The binder covers a mixed surface on a PKD domain-containing protein from Halorubrum: hydrophobic strands and a short helix, bordered by acidic loops. It is a nanobody, and both chains are numbered sequentially rather than by an antibody scheme.

Target sequence: MDSLADLALGDVNLFNETEDVLTGTVTITGPGDETVLSESFELPPESDDEDTNENSDEDGVTAYEDVWTEPGTYEASVELDSESEVQGESTASESISIDNTSEEMLAIAFGMEEVDDAIGFMVGESLSDFAQA

Starting binder: QVQLVESGGGLVQAGGSLRLSCAASGRIRSRDLMGWFRQAPGKEREFVAVVTYSGASTDYAHSVKGRFTISRDNAKNTVYLQMNSLKPEDTAVYYCAVFNPMIRDPSYYYWGQGTQVTVSS

At the start, the binder's CDR1 meets target Glu17, Glu46 and Asp48, CDR2 lies by target Asp6 and Leu127, and CDR3 spans the strands and helix. All structures and binding effects here are computed, and only experiments could confirm them. Each trial makes substitutions in the parent sequence, the best binder so far, and is compared with it.

## Trial 1: Positions 54 and 109

Q: Is predicted binding impaired by Ser54Trp with Tyr109Gln?

A: Yes, impaired. In CDR2, Ser54 hydrogen-bonds to target Asp6, whereas tryptophan rests against target Leu9. In CDR3, Tyr109 touches target Gln132 and bonds to its backbone, whereas glutamine contacts target Phe130. The pose shifts, and either lost bond could contribute.

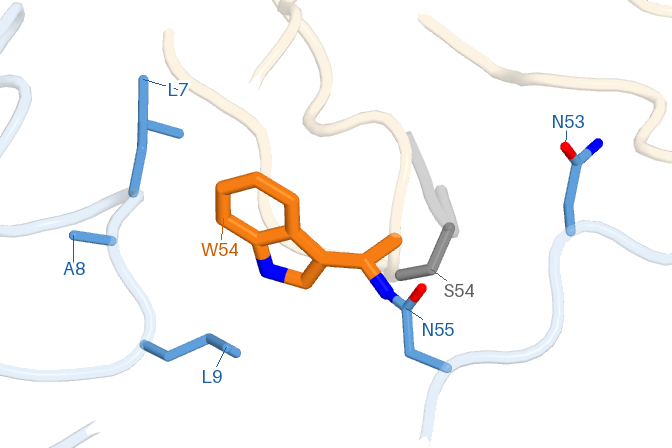
Ser54Trp near target Leu7, Ala8 and Leu9, with the old binder overlaid on the new pose; the old side chain is gray, the new one orange and target residues blue. Only one of the repeated predictions is pictured each time, with dashes for its possible hydrogen bonds; the discussion ignores those that don't recur across predictions.

## Trial 2: Position 30

Q: What is the net effect of Ser30Leu on modelled binding?

A: A net loss. This CDR1 residue keeps its backbone hydrogen bond to target Glu46 but trades its side-chain bond for packing against target Glu46 and Val61. In this parent sequence, the trade apparently does not pay.

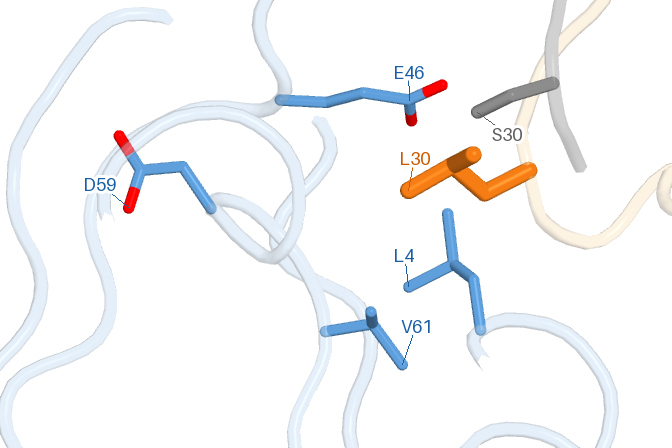
Ser30Leu beside target Glu46 and Val61.

## Trial 3: Position 99

Q: Phe99Val: good idea or bad idea for binding?

A: Good idea; predicted affinity rises. Both side chains at this CDR3 position touch target Ala131, but the smaller valine may let the binder settle differently. The pose shifts, and binder Arg31 gains contact with target Met112 and a salt bridge to target Glu114, although binder Ser54 loses its bond to target Asp6. Val99 joins the parent sequence.

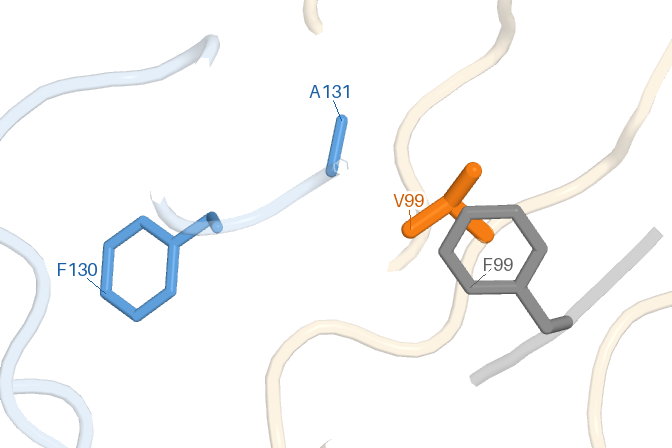
Phe99Val beside target Phe130 and Ala131.

## Trial 4: Positions 52 and 103

Q: Is the Thr52Leu, Ile103Thr variant predicted to bind more tightly or more loosely?

A: More tightly. In CDR2, residue 52 moves from target Leu9 and Leu127 to target Leu7 and Leu9, while binder Ser54 gains a backbone hydrogen bond with that Leu7. In CDR3, Ile103 lies against target Glu114 and Val115, whereas threonine only grazes target Met122. Leucine plausibly suits the greasy patch, but neither substitution is tested alone. Both are carried forward.

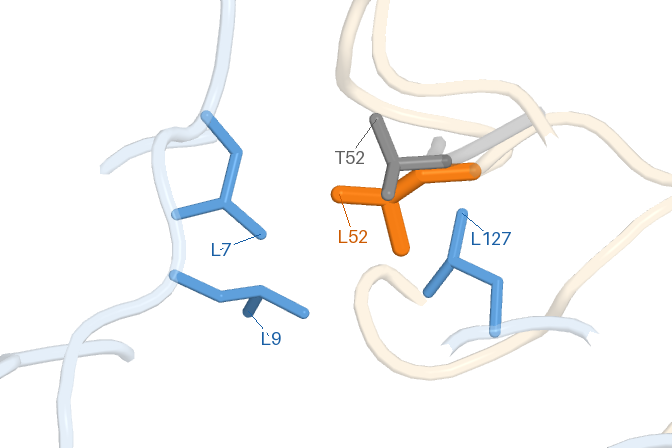
Thr52Leu among target Leu7, Leu9 and Leu127.

## Trial 5: Position 99

Q: Verdict on Val99Leu?

A: Detrimental, by prediction. Leucine still touches target Ala131. Binder Asn100 gains a hydrogen bond to target Glu114, but binder Leu33 leaves target Leu127. Since valine outperforms both phenylalanine and leucine, this spot seems to prefer a compact side chain.

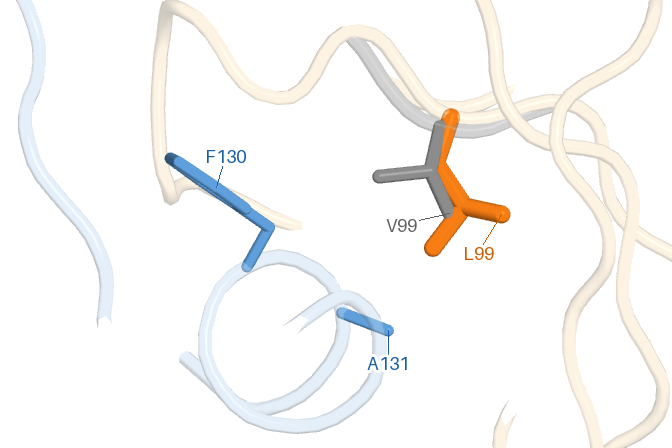
Val99Leu beside target Phe130 and Ala131.

## Trial 6: Positions 30 and 31

Q: Do Ser30Gly and Arg31Tyr impair computed binding?

A: Yes, severely. Glycine keeps the backbone bond to target Glu46 and adds one to target Glu17, but has no side chain to bond with. Tyrosine retains arginine's contacts with target Phe15, Glu17 and Met112 and reaches Ala109, yet cannot form the Glu17 salt bridge. Lost charge and a floppier CDR1 are both possible causes.

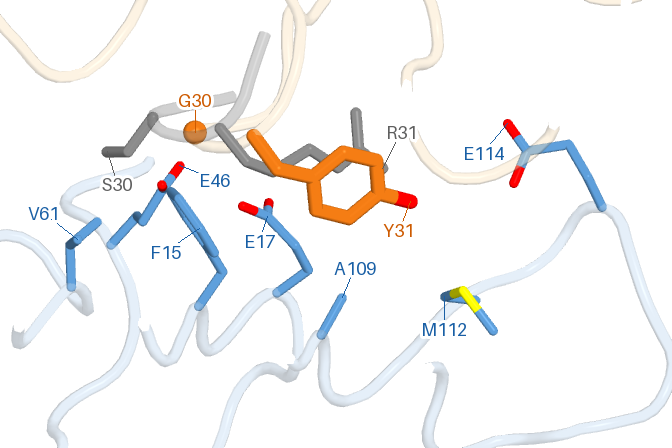
Ser30Gly and Arg31Tyr near target Phe15, Glu17, Glu46 and Met112.

## Trial 7: Positions 31 and 101

Q: What net effect is expected from Arg31Met with Pro101Gly?

A: A large loss in binding. Methionine packs much as tyrosine does, again without the salt bridge to target Glu17. Pro101 sits against target Phe130, which glycine hardly reaches, and the pose shifts. Removing proline may also loosen CDR3.

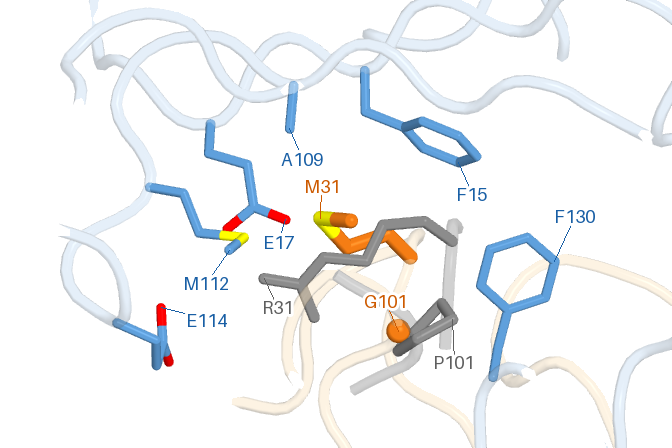
Arg31Met and Pro101Gly with target Phe15, Glu17, Met112 and Phe130.

## Trial 8: Positions 55 and 59

Q: Gly55Ser plus Asp59Thr: good idea or bad idea?

A: Bad idea; predicted binding drops sharply. Binder Asp59 hydrogen-bonds to target Ser126 and Ser128 at the start of the helix, a natural place for a negative charge. Threonine loses those bonds and, in a shifted pose, meets target Asp6 and Leu7. Gly55 only brushes that same pair, and serine makes no lasting contact. The lost bonds are the likelier cause.

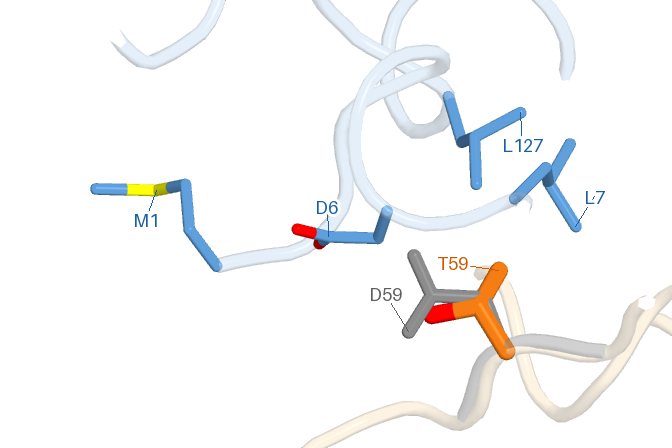
Asp59Thr with target Asp6, Leu7 and Leu127, the old binder overlaid on the new pose.

## Trial 9: Positions 30 and 109

Q: Is the Ser30Ala, Tyr109Lys variant a tighter or looser binder in the model?

A: Looser. Alanine touches target Phe15 but gives up serine's side-chain bond to target Glu46. Lysine bonds to the backbone of target Ala131 and Ala133, where tyrosine now makes little contact. These gains may be outweighed as binder Leu52 leaves target Leu7 and binder Arg104 loses its bond to target Val123.

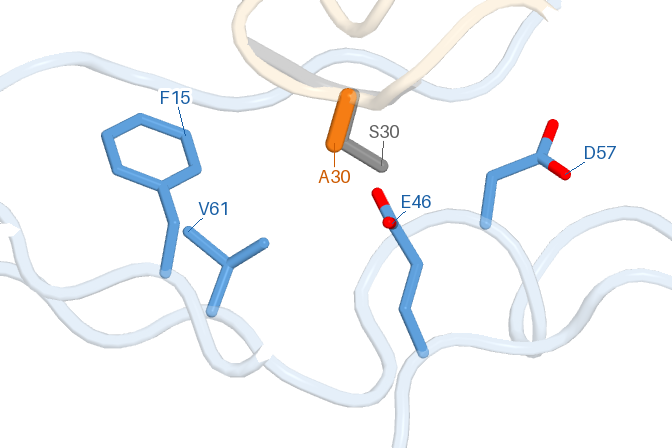
Ser30Ala near target Phe15, Glu46 and Val61.

## Trial 10: Positions 29 and 31

Q: Verdict on Arg29Tyr with Arg31Thr?

A: Predicted to be highly detrimental. In the parent sequence, these arginines form salt bridges with target Glu46 and Glu17, respectively. The variant cannot be placed reliably, so its contacts are unknown, but stripping positive charge from a loop facing acids is a plausible cause.

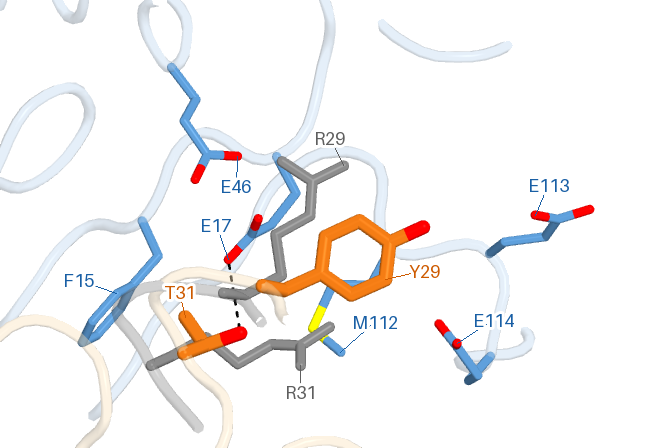
Arg29Tyr and Arg31Thr with target Phe15, Glu17 and Glu46.

## Trial 11: Positions 30 and 102

Q: Is modelled binding impaired by Ser30Arg with Met102Phe?

A: No, it is roughly preserved. Arginine replaces serine's side-chain bond to target Glu46 with a salt bridge to the target's Asp59. Phenylalanine covers the same strand surface as methionine, including target Ala107, Ala109 and Met122. Binder Arg104 loses its salt bridge to target Asp129, so gains and losses may cancel. The parent sequence stays.

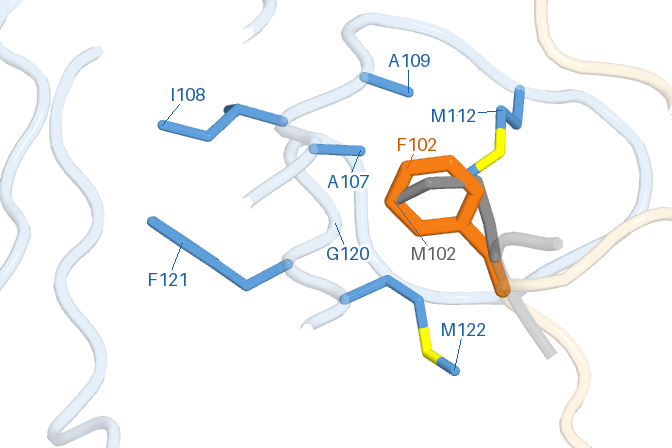
Met102Phe against target Ala107, Ala109, Met112 and Met122.

## Trial 12: Positions 59 and 104

Q: What is the net predicted effect of Asp59Glu with Arg104Lys?

A: A large loss in binding, though both charges are conserved. The longer glutamate keeps a bond to the backbone of target Ser128 but loses those to the Ser126 and Ser128 side chains. Arg104 lies on target Met122, bonds to the backbone of Val123 and Asp129, and forms a salt bridge with Asp129; lysine merely skims Asp129. Shape probably matters as well as charge at one or both sites.

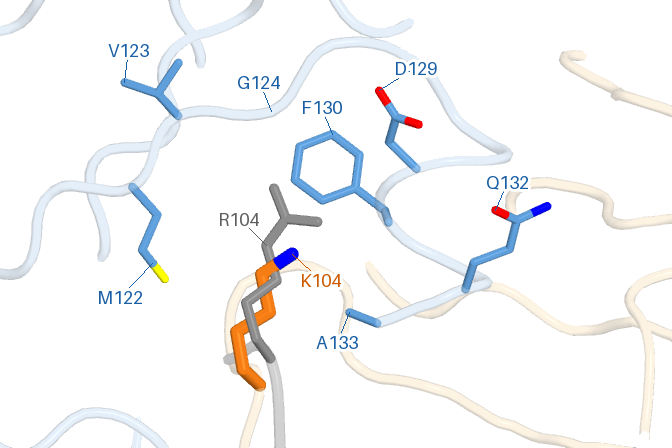
Arg104Lys near target Met122, Val123 and Asp129.

## Trial 13: Positions 50 and 100

Q: Are Val50Met and Asn100Leu a good idea or a bad one?

A: A bad one; computed affinity falls steeply. Methionine extends valine's contact with target Leu127 to Ser128, while binder Phe47 loses target Ala131 and Gln132, suggesting crowding by the helix. Leucine presses a hydrophobic group against target Glu114, which asparagine scarcely touches. Either could be responsible.

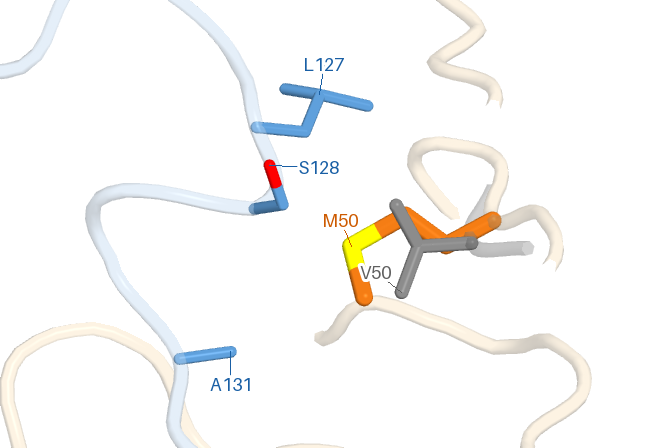
Val50Met beside target Leu127, Ser128 and Ala131.

## Trial 14: Positions 30 and 31

Q: Is the Ser30Leu, Arg31Lys variant expected to bind more tightly or more loosely?

A: More tightly. Leucine again sacrifices serine's side-chain bond to target Glu46, but now also reaches target Phe15 and Gly60. Lysine preserves arginine's packing and its salt bridge to target Glu17. Ser30Leu alone loses ground in trial 2, so the difference may lie in Lys31, the intervening substitutions, or both. The pair is carried forward.

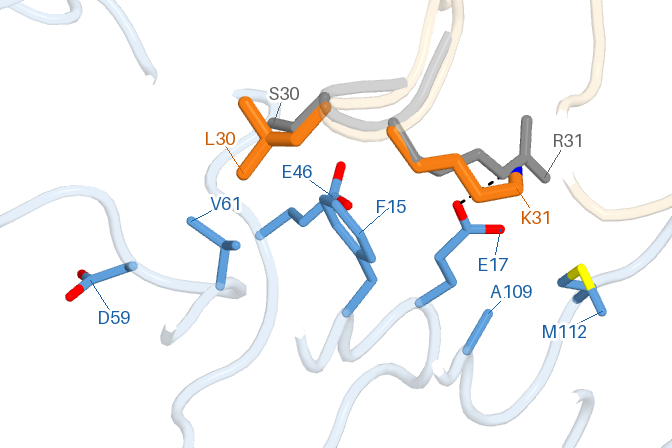
Ser30Leu and Arg31Lys near target Phe15, Glu17, Glu46 and Val61.

## Trial 15: Positions 101 and 108

Q: Verdict on Pro101Asn with Tyr108Thr?

A: Strongly detrimental in the prediction. Proline contacts target Phe130 and tyrosine contacts target Val115, but neither replacement stays in touch with the target, and the binder adopts a different pose. The rings may help hold CDR3 in place.

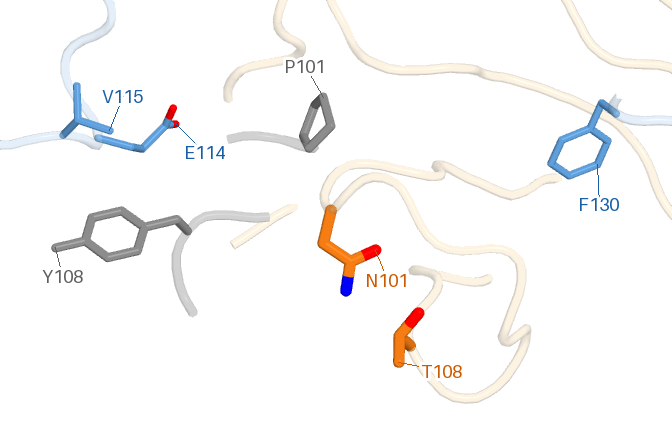
Pro101Asn and Tyr108Thr with target Val115 and Phe130.

## What this target wants

The best design is the trial 14 variant, carrying Ser30Leu, Arg31Lys, Thr52Leu, Phe99Val and Ile103Thr. It is predicted to bind far better than the starting nanobody, with a confidently modelled interface.

Final binder: QVQLVESGGGLVQAGGSLRLSCAASGRIRLKDLMGWFRQAPGKEREFVAVVLYSGASTDYAHSVKGRFTISRDNAKNTVYLQMNSLKPEDTAVYYCAVVNPMTRDPSYYYWGQGTQVTVSS

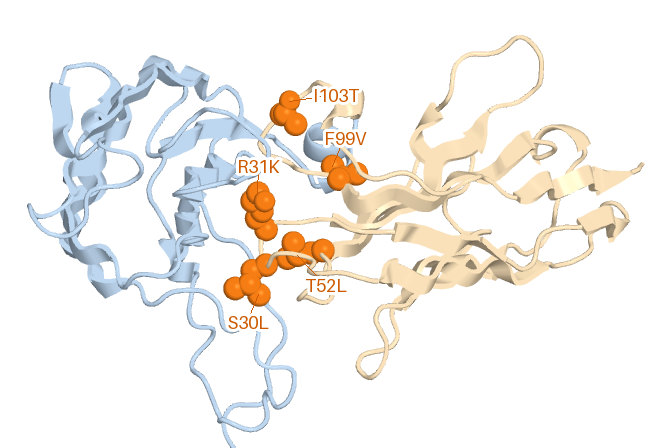
The final complex, with the target pale blue, the binder pale orange and the side chains that differ from the start as orange spheres.

The predictions favor a positively charged CDR1, with Arg27, Arg29 and a basic residue at 31 facing target Asp48, Glu46 and Glu17. They favor hydrophobic side chains of suitable size: compact Val99 by target Ala131, Leu52 (tested with Thr103) on target Leu7 and Leu9, and methionine or perhaps phenylalanine at 102 on the strands. Leucine at 30 depends on its context.

Around the target's helix, the predictions favor keeping binder Asp59 and Arg104 for their hydrogen bonds, and Val50 and Pro101 for their fit. What to avoid is inferred mostly from paired substitutions: a neutral residue at 31, more bulk at 50 or 99, loss of the rings at 101 and 108, and even charge-preserving swaps at 59 and 104.